# Varying a minibinder against L-2-amino-thiazoline-4-carboxylic acid hydrolase

The target is L-2-amino-thiazoline-4-carboxylic acid hydrolase from Bacillota.

Target sequence: MNRDEFIPKSEAKEQVRKMASMMASLYYHFCCSIIDTLGKEKGEELIKKAIDAYGCEKGTKHRLFFEANGLPISPVTYTLQSDLPQLGWDVMIPEERINPTHIIIKNCPLAEYWKEKNFTEVGQLYCRVDQAKYKAFHPDSNFKHLKNTLNNEPYCEMVCLDEK

Starting binder sequence: GESIEEILDEAEEELLKISPDDDNGIKVLGMRKVQQLAKEHGLSLEEAADKVLEVFSEVLPEKKELFDEVKEIVSEEAKQN

Here is the predicted structure of the unmutated complex.
């Protein structure tokens, strides 16, 4: 057997979480430099703009994939294909599920990094990616963070609602 | 055109080519076959999903939660139509 064909699932999960932490660290240092240069108000405005554009790109690509494959597009169909890596995020289904997009995420590796850095307020701006990507996927999307672990809550809980 | 049985046989054949750990690929395949059955044979989305996911459950019985997710999405889409 080729030694590169298989690795333990736990090792793969660790590698995904390490990559996520590296992404969180890069975001942290860009944000710090932006805020040091422009001040908090203008710096955060620039960060929000960047994250919104990143989310828009992700959601647009997601929509184009659905269109190319004849898949249904609505605020509740986004999760037919998750854009999170299958490993690294501990995704759970709430007991009283509002719709298929309603999930709980414990132990987000990005949030773990930002909590360790005491960087939760500006780190939380990254979470705008979710509203941006769902809106780009379908304009009636209203993505909500019902709970956010970066705001002193025990986990993240989120859902996309249909505004119409 | 293809019969319901032919579409289900193709769904099974295509499912066997997908890694059992590729949850996204499995869900996308399932939904595509549901849409095909509904469109080509006039089944409701829920009837089509029942047929497709019965086949999928026989191939991958350990993936019941994944198939329940697809069925929930179908149920939400059926409410919009």
């Amino acid at each position: 057997m080729n030694r590169d064909e298989f690795i333990p699932k736990s090792e793969a999960k660790e590698q995904v979480r390490k990559m996520a932490s590296m992404m969180a660290s890069l975001y942290y240092h860009f944000c710090c430099s932006i805020i040091d240069t422009l001040g908090k108000e203008k710096g955060e405005e620039l960060i929000k703009k960047a994250i919104d554009a990143y989310g828009c790109e992700k959601g647009t690509k997601h929509r184009l994939f659905f269109e190319a494959n004849g898949l249904p597009i609505s605020p509740v169909t986004y999760t037919l294909q998750s854009d999170l890596p299958q490993l690294g995020w501990d995704v759970m289904i709430p007991e009283e599920r509002i719709n298929p997009t309603h999930i709980i995420i414990k132990n987000c590796p990005l949030a773990e990094y930002w909590k360790e850095k005491n960087f939760t307020e500006v780190g939380q701006l990254y979470c705008r990616v979710d509203q941006a990507k769902y809106k780009a996927f379908h304009p009636d999307s209203n993505f909500k963070h019902l709970k956010n672990t970066l705001n002193n809550e025990p986990y993240c809980e989120m859902v996309c609602l249909d505004e119409k | 055109g293809e019969s319901i049985e032919e579409i289900l046989d193709e769904a099974e054949e295509e499912l066997l080519k997908i890694s059992p750990d590729d949850d996204n690929g499995i869900k996308v395949l399932g939904m595509r076959k549901v849409q095909q059955l509904a469109k080509e044979h006039g089944l409701s989305l829920e009837e089509a999903a029942d047929k497709v996911l019965e086949v999928f459950s026989e191939v991958l019985p350990e993936k019941k939660e994944l198939f329940d997710e697809v069925k929930e999405i179908v149920s939400e889409e059926a409410k919009q139509n």

Every structure and outcome described here is computed, and none is measured in an assay.

## Helix 2 and the loop before it

Trial 1 changes binder Arg32 to Ser. Carrying this mutation, the binder is predicted to attach far less firmly than the starting design, which remains the current lead. Arg32, on helix 2, only grazes target Asn69 and Leu71, yet with serine the binder has no reliable placement on the target. Such faint contacts do not explain so large a loss, although arginine's long stem may give Leu71 some cover that serine cannot.

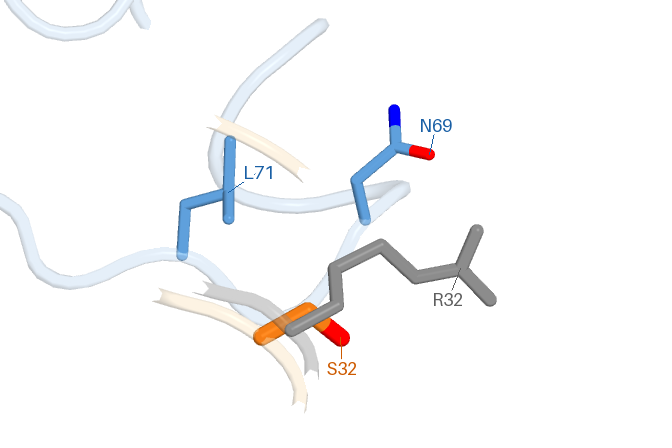
Binder Arg32 to Ser, with the old side chain in gray, the new one in orange, and target Asn69 and Leu71 in blue. These views use one predicted model apiece and draw its polar contacts as dashes; the text goes by what most predictions agree on, which may be fewer bonds.

In trial 2, binder Asp22 to Ser roughly matches the current lead in predicted binding and is not kept. The aspartate lies in the loop before helix 2 and brushes target Gln86, while the serine makes no lasting contact. The carboxylate appears to contribute little.

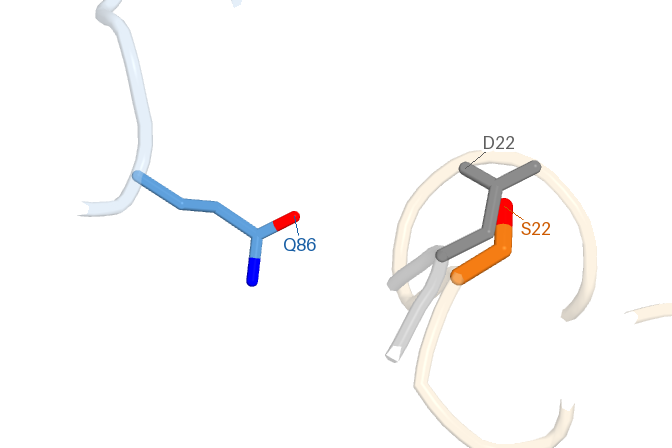
Binder Asp22 to Ser, shown with target Gln86.

Trial 3 tests binder Asn24 to Ser, and computed affinity is essentially flat, so Asn24 stays. Both residues rest against target Gln81 and form a hydrogen bond to the backbone of target Ser82. A small hydroxyl side chain can apparently do the amide's job at this point on helix 2.

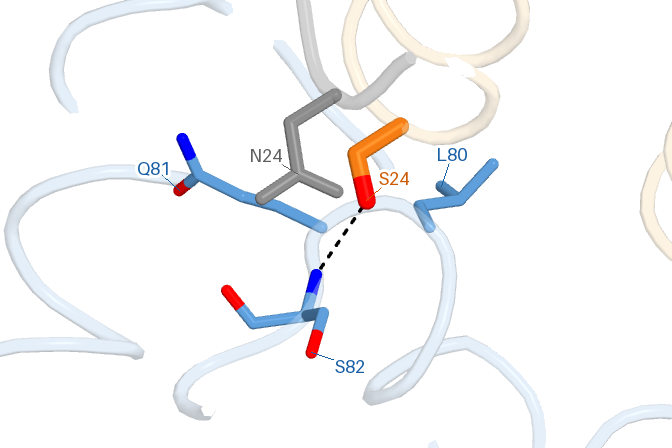
Binder Asn24 to Ser, with target Leu80, Gln81 and Ser82.

For predicted binding, binder Arg32 to Glu in trial 4 is very harmful, and it is dropped. Where arginine lightly touches target Asn69 and Leu71, glutamate gives no dependable complex. It is larger than serine, so added size alone does not seem to suffice. Its shorter nonpolar stem and negative charge may make it a poorer neighbor for Leu71 than arginine is.

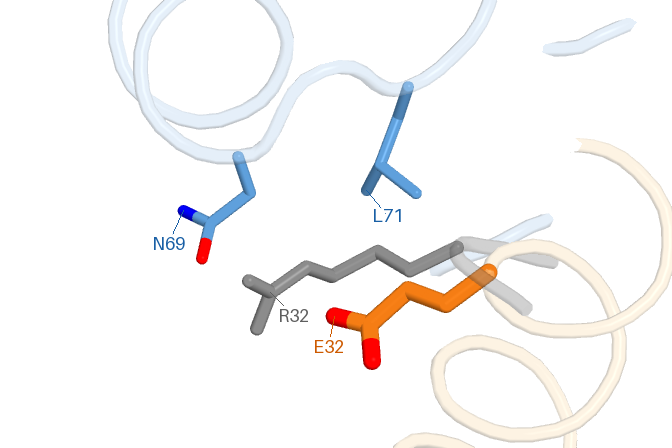
Binder Arg32 to Glu, with target Asn69 and Leu71.

Trial 5 takes binder Asp23 to Glu. Modelled binding strength seems level with the current lead, which is retained. At the start of helix 2, Asp23 lies against target Gln86 and hydrogen-bonds to it through the binder's backbone. Glutamate loses the packing but keeps the bond, suggesting that the main chain matters more here than the side chain's exact fit.

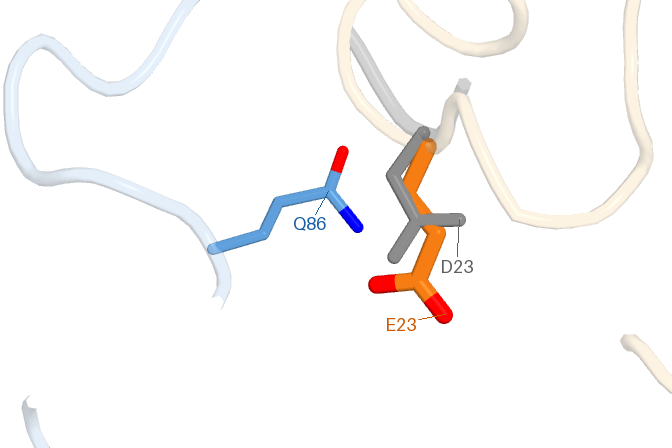
Binder Asp23 to Glu, beside target Gln86.

Trial 6 changes binder Lys27 to Phe. All told, the variant is expected to bind far more weakly, and it is discarded. Lysine does two jobs from helix 2, hydrogen-bonding to the backbone of target Thr79 and lying against target Leu80. Phenylalanine offers nonpolar surface but has no side-chain donor and far less flexibility. Either shortcoming could explain why no convincing bound arrangement emerges.

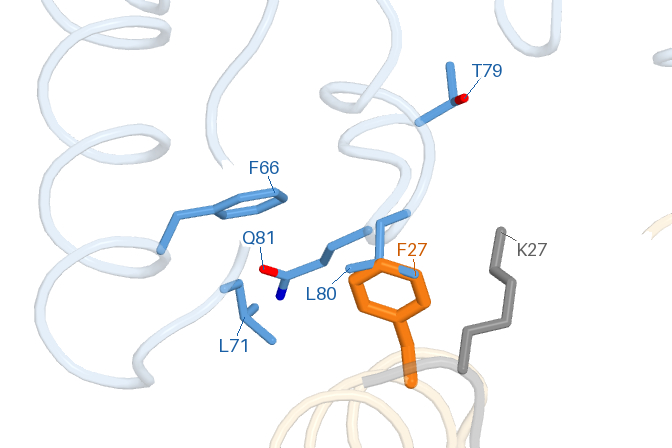
Binder Lys27 to Phe, laid onto the earlier design's pose, with target Phe66, Leu71, Thr79, Leu80 and Gln81.

## Helices 2 and 4 around target Pro72 and Pro100

Carrying Glu77 to Met in trial 7, the binder is predicted to attach about as firmly as before, so the current lead stands. Glu77, on helix 4, hydrogen-bonds to target Ser74 and leans on target Thr77. Methionine keeps the Thr77 contact and trades the bond for packing against target Pro72. Elsewhere, target Gln86 loses its backbone hydrogen bond from binder Asp21 and its packing with binder Asp23. The gain and losses may cancel.

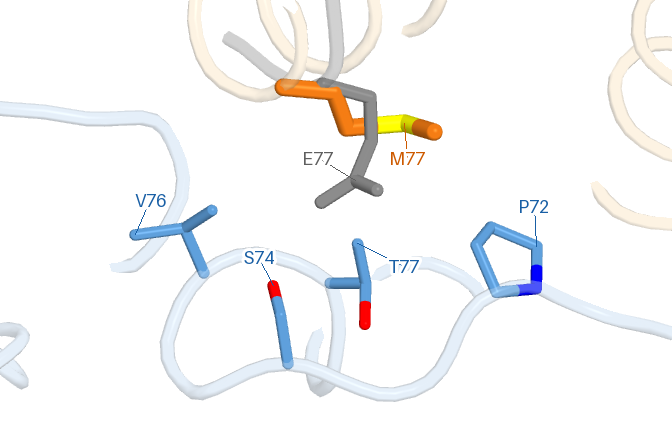
Binder Glu77 to Met, with target Pro72, Ser74, Val76 and Thr77.

In trial 8, binder Met31 to Phe underperforms the current lead in predicted binding and is set aside. Met31 extends from helix 2 into a nonpolar patch formed by target Leu71, Pro72 and Leu80. With phenylalanine, the binder's position becomes uncertain. Both side chains are hydrophobic, so shape is the likelier cause: methionine can bend to fit a surface that a flat ring cannot follow.

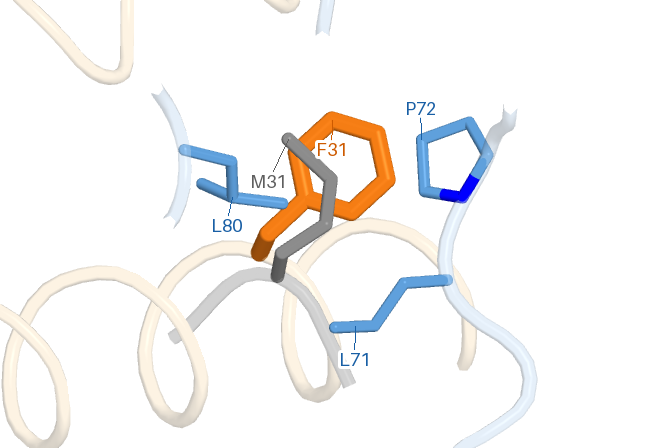
Binder Met31 to Phe, with target Leu71, Pro72 and Leu80.

Trial 9 tests binder Glu72 to Ala, and computed affinity goes up, making this variant the current lead. Glu72, on helix 4, forms a salt bridge with target Arg97 and sits against target Pro100. Alanine hardly reaches Pro100, but binder Glu69 now pairs with Arg97. One reading is that Glu69, a helical turn away, is the better-placed partner. Removing a salt bridge need not be costly when a neighbor can take it over.

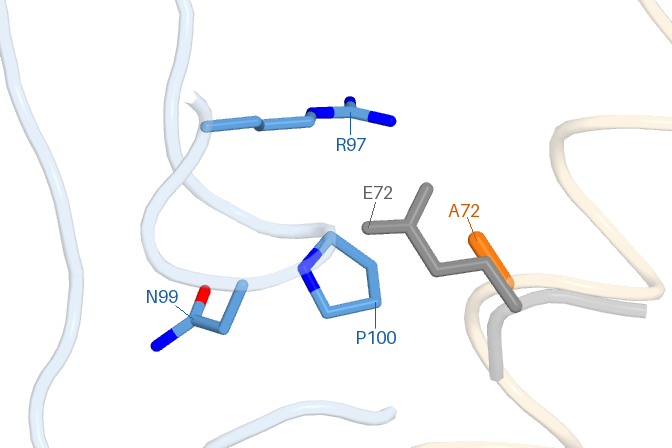
Binder Glu72 to Ala, with target Arg97, Asn99 and Pro100.

Trial 10 repeats binder Met31 to Phe, now alongside Ala72. For predicted binding, the mutation is harmful, and Met31 stays. This time the ring can be placed, touching target Pro72 and Leu80 but missing Leu71. Binder Arg32 shifts from target Leu71 to a hydrogen bond with target Asn69, binder Glu77 replaces binder Gln35 against target Pro72, and binder Glu69 loses its bridge to target Arg97. The ring seems to fit only by disturbing both helices' contacts.

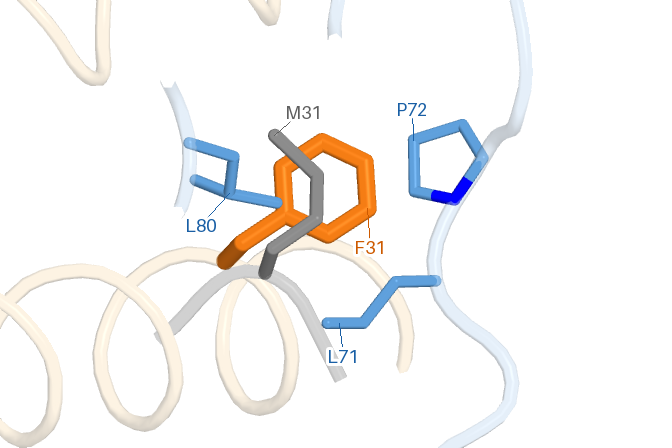
Binder Met31 to Phe, shown beside target Leu71, Pro72 and Leu80.

Trial 11 takes binder Glu77 to Val. Modelled binding strength seems far higher than for the current lead, and Val77 is carried forward with Ala72. Valine gives up glutamate's contacts with target Ser74 and Thr77 and settles against target Pro72. Binder Gln35 leaves that proline to hydrogen-bond with the backbone of target Gly70, while binder Glu76 loses contact with target Asn99.

Methionine also removes the charge and reaches Pro72, without benefit, so those features alone do not explain the gain. Valine's compact, branched shape may fit more closely, although the comparison is imperfect because the methionine variant lacks Ala72.

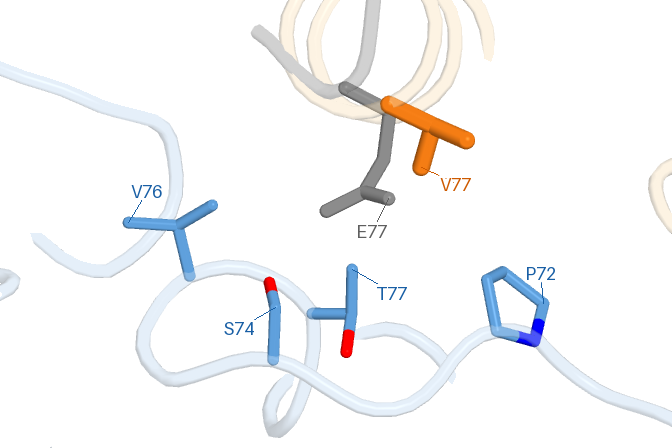
Binder Glu77 to Val, with target Pro72, Ser74, Val76 and Thr77.

Trial 12 changes binder Ile73 to Pro. All told, this variant is expected to bind much more weakly, and it is rejected. Ile73 nestles among target Thr77, Leu80 and Pro100, whereas the proline variant cannot be docked with confidence. Proline offers less nonpolar reach and lacks the backbone amide hydrogen that a helix uses, so it probably both removes packing and distorts helix 4.

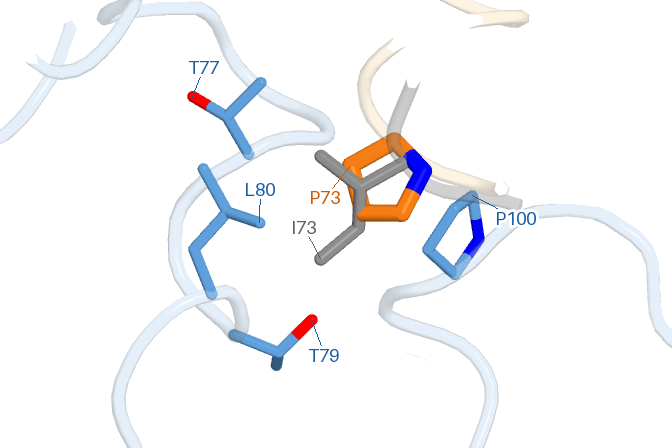
Binder Ile73 to Pro, with target Thr77, Thr79, Leu80 and Pro100.

## Helix 2 beside target Leu80 and Leu71

Carrying Lys27 to Tyr in trial 13, the binder is predicted to attach far less firmly, and the current lead keeps Lys27. As with phenylalanine, no trustworthy complex results. Tyrosine can donate a hydrogen bond, so simply having a donor is not enough. Lysine's slender, flexible chain, perhaps helped by its charge, seems to let it lie along target Leu80 while reaching the backbone of target Thr79.

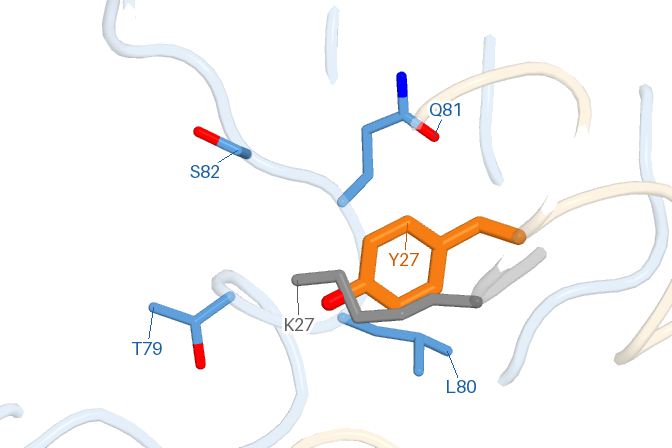
Binder Lys27 to Tyr, with target Thr79, Leu80, Gln81 and Ser82.

In trial 14, binder Arg32 to Leu outperforms the current lead in predicted binding, and Leu32 joins Ala72 and Val77. Arginine only skims target Asn69 and Leu71, but leucine packs against Leu71. Binder Ala72 also comes to rest on target Pro100. The variants at position 32 together suggest a need for nonpolar surface: serine and glutamate supply too little, arginine's stem supplies some, and leucine supplies it without a charge.

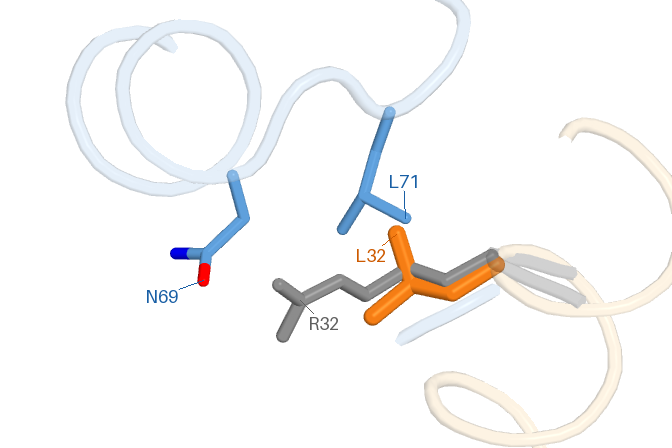
Binder Arg32 to Leu, with target Asn69 and Leu71.

## From helix 1 to the start of helix 2

Trial 15 tests binder Leu16 to Lys, and computed affinity is about flat, leaving the current lead unchanged. Neither side chain makes a persistent target contact from this site on helix 1, which probably explains why a sharp change in chemistry is tolerated. Binder Ala72 loses its packing with target Pro100 at no evident cost.

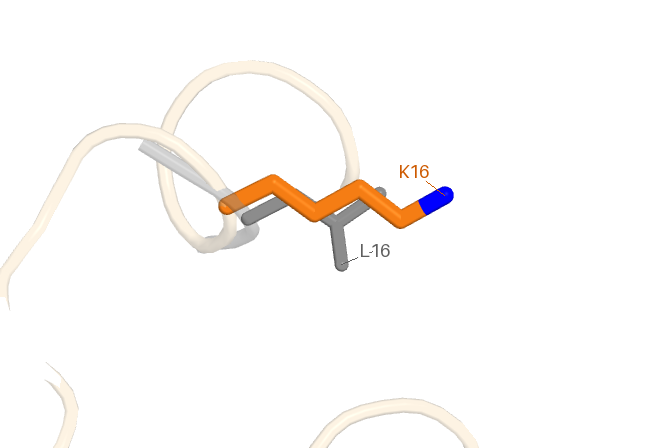
Binder Leu16 to Lys, with no target residue close enough to be drawn.

Trial 16 applies binder Asp22 to Ser to the current lead. For predicted binding, it is of little consequence and is not adopted. Both residues make only glancing contact with target Gln86. As in trial 2, this loop side chain appears peripheral.

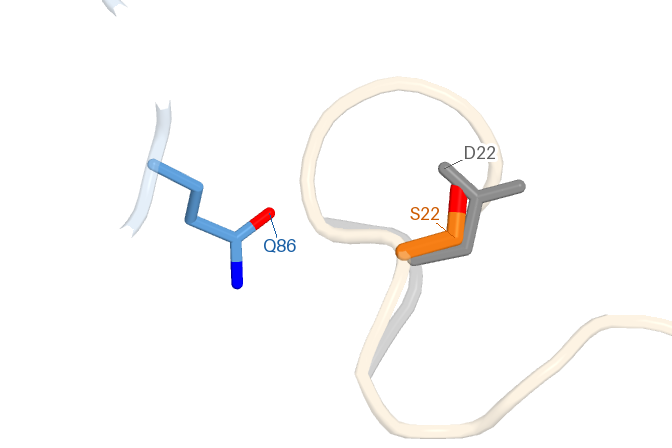
Binder Asp22 to Ser, beside target Gln86.

Trial 17 takes binder Asn24 to His. Modelled binding strength seems lower than for the current lead, so Asn24 stays. Histidine still rests against target Gln81 and Ser82 but loses the hydrogen bond to the Ser82 backbone. Binder Asp23 also loses a hydrogen bond to target Gln86, and binder Ala72 and Ile73 lose packing with target Pro100 and Thr77, respectively. Since serine at position 24 keeps the Ser82 bond and is tolerated, the bulkier ring probably cannot adopt the required geometry.

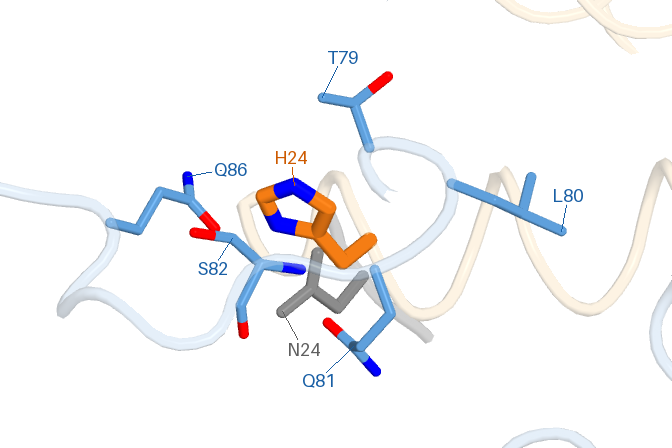
Binder Asn24 to His, with target Thr79, Leu80, Gln81, Ser82 and Gln86.

## The whole interface

The best design in the series carries Arg32 to Leu, Glu72 to Ala and Glu77 to Val. It is predicted to bind far better than the starting design, and its interface is modelled with confidence.

Final binder sequence: GESIEEILDEAEEELLKISPDDDNGIKVLGMLKVQQLAKEHGLSLEEAADKVLEVFSEVLPEKKELFDEVKAIVSEVAKQN

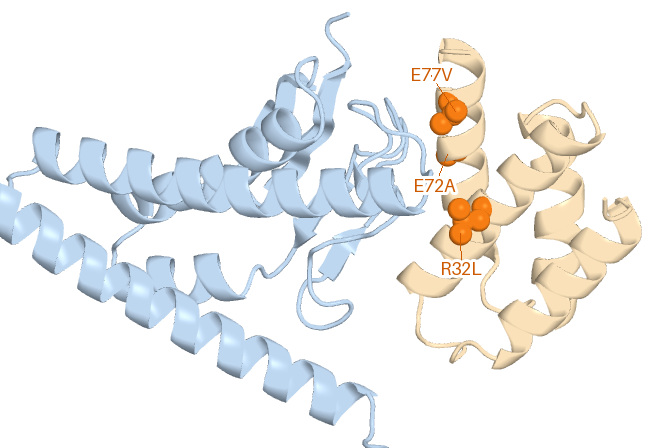
The final complex, with the target in pale blue, the binder in pale orange, and side chains that differ from the start as orange spheres.

The predictions favor aliphatic side chains over the target's Leu71, Pro72, Leu80 and Pro100. Binder helix 2 supplies Val28, flexible Met31 and Leu32, while helix 4 supplies Ile73 and compact Val77. Alanine is preferred to glutamate at binder position 72, where it leaves binder Glu69 to pair with target Arg97.

Around this core, they favor polar side chains that reach the target's backbone: binder Lys27 to target Thr79, and asparagine or serine at binder position 24 to target Ser82. The final model also links binder Gln35 to target Gly70, binder Asp21 to target Lys9, and binder Asp21 and Asp23 to target Gln86, although positions 21 and 35 are untested.

The mutations tried at binder positions 16, 22 and 23 make little predicted difference. The choices to avoid in the binder are aromatic rings at 27 and 31, histidine at 24, serine or glutamate at 32, and proline at 73.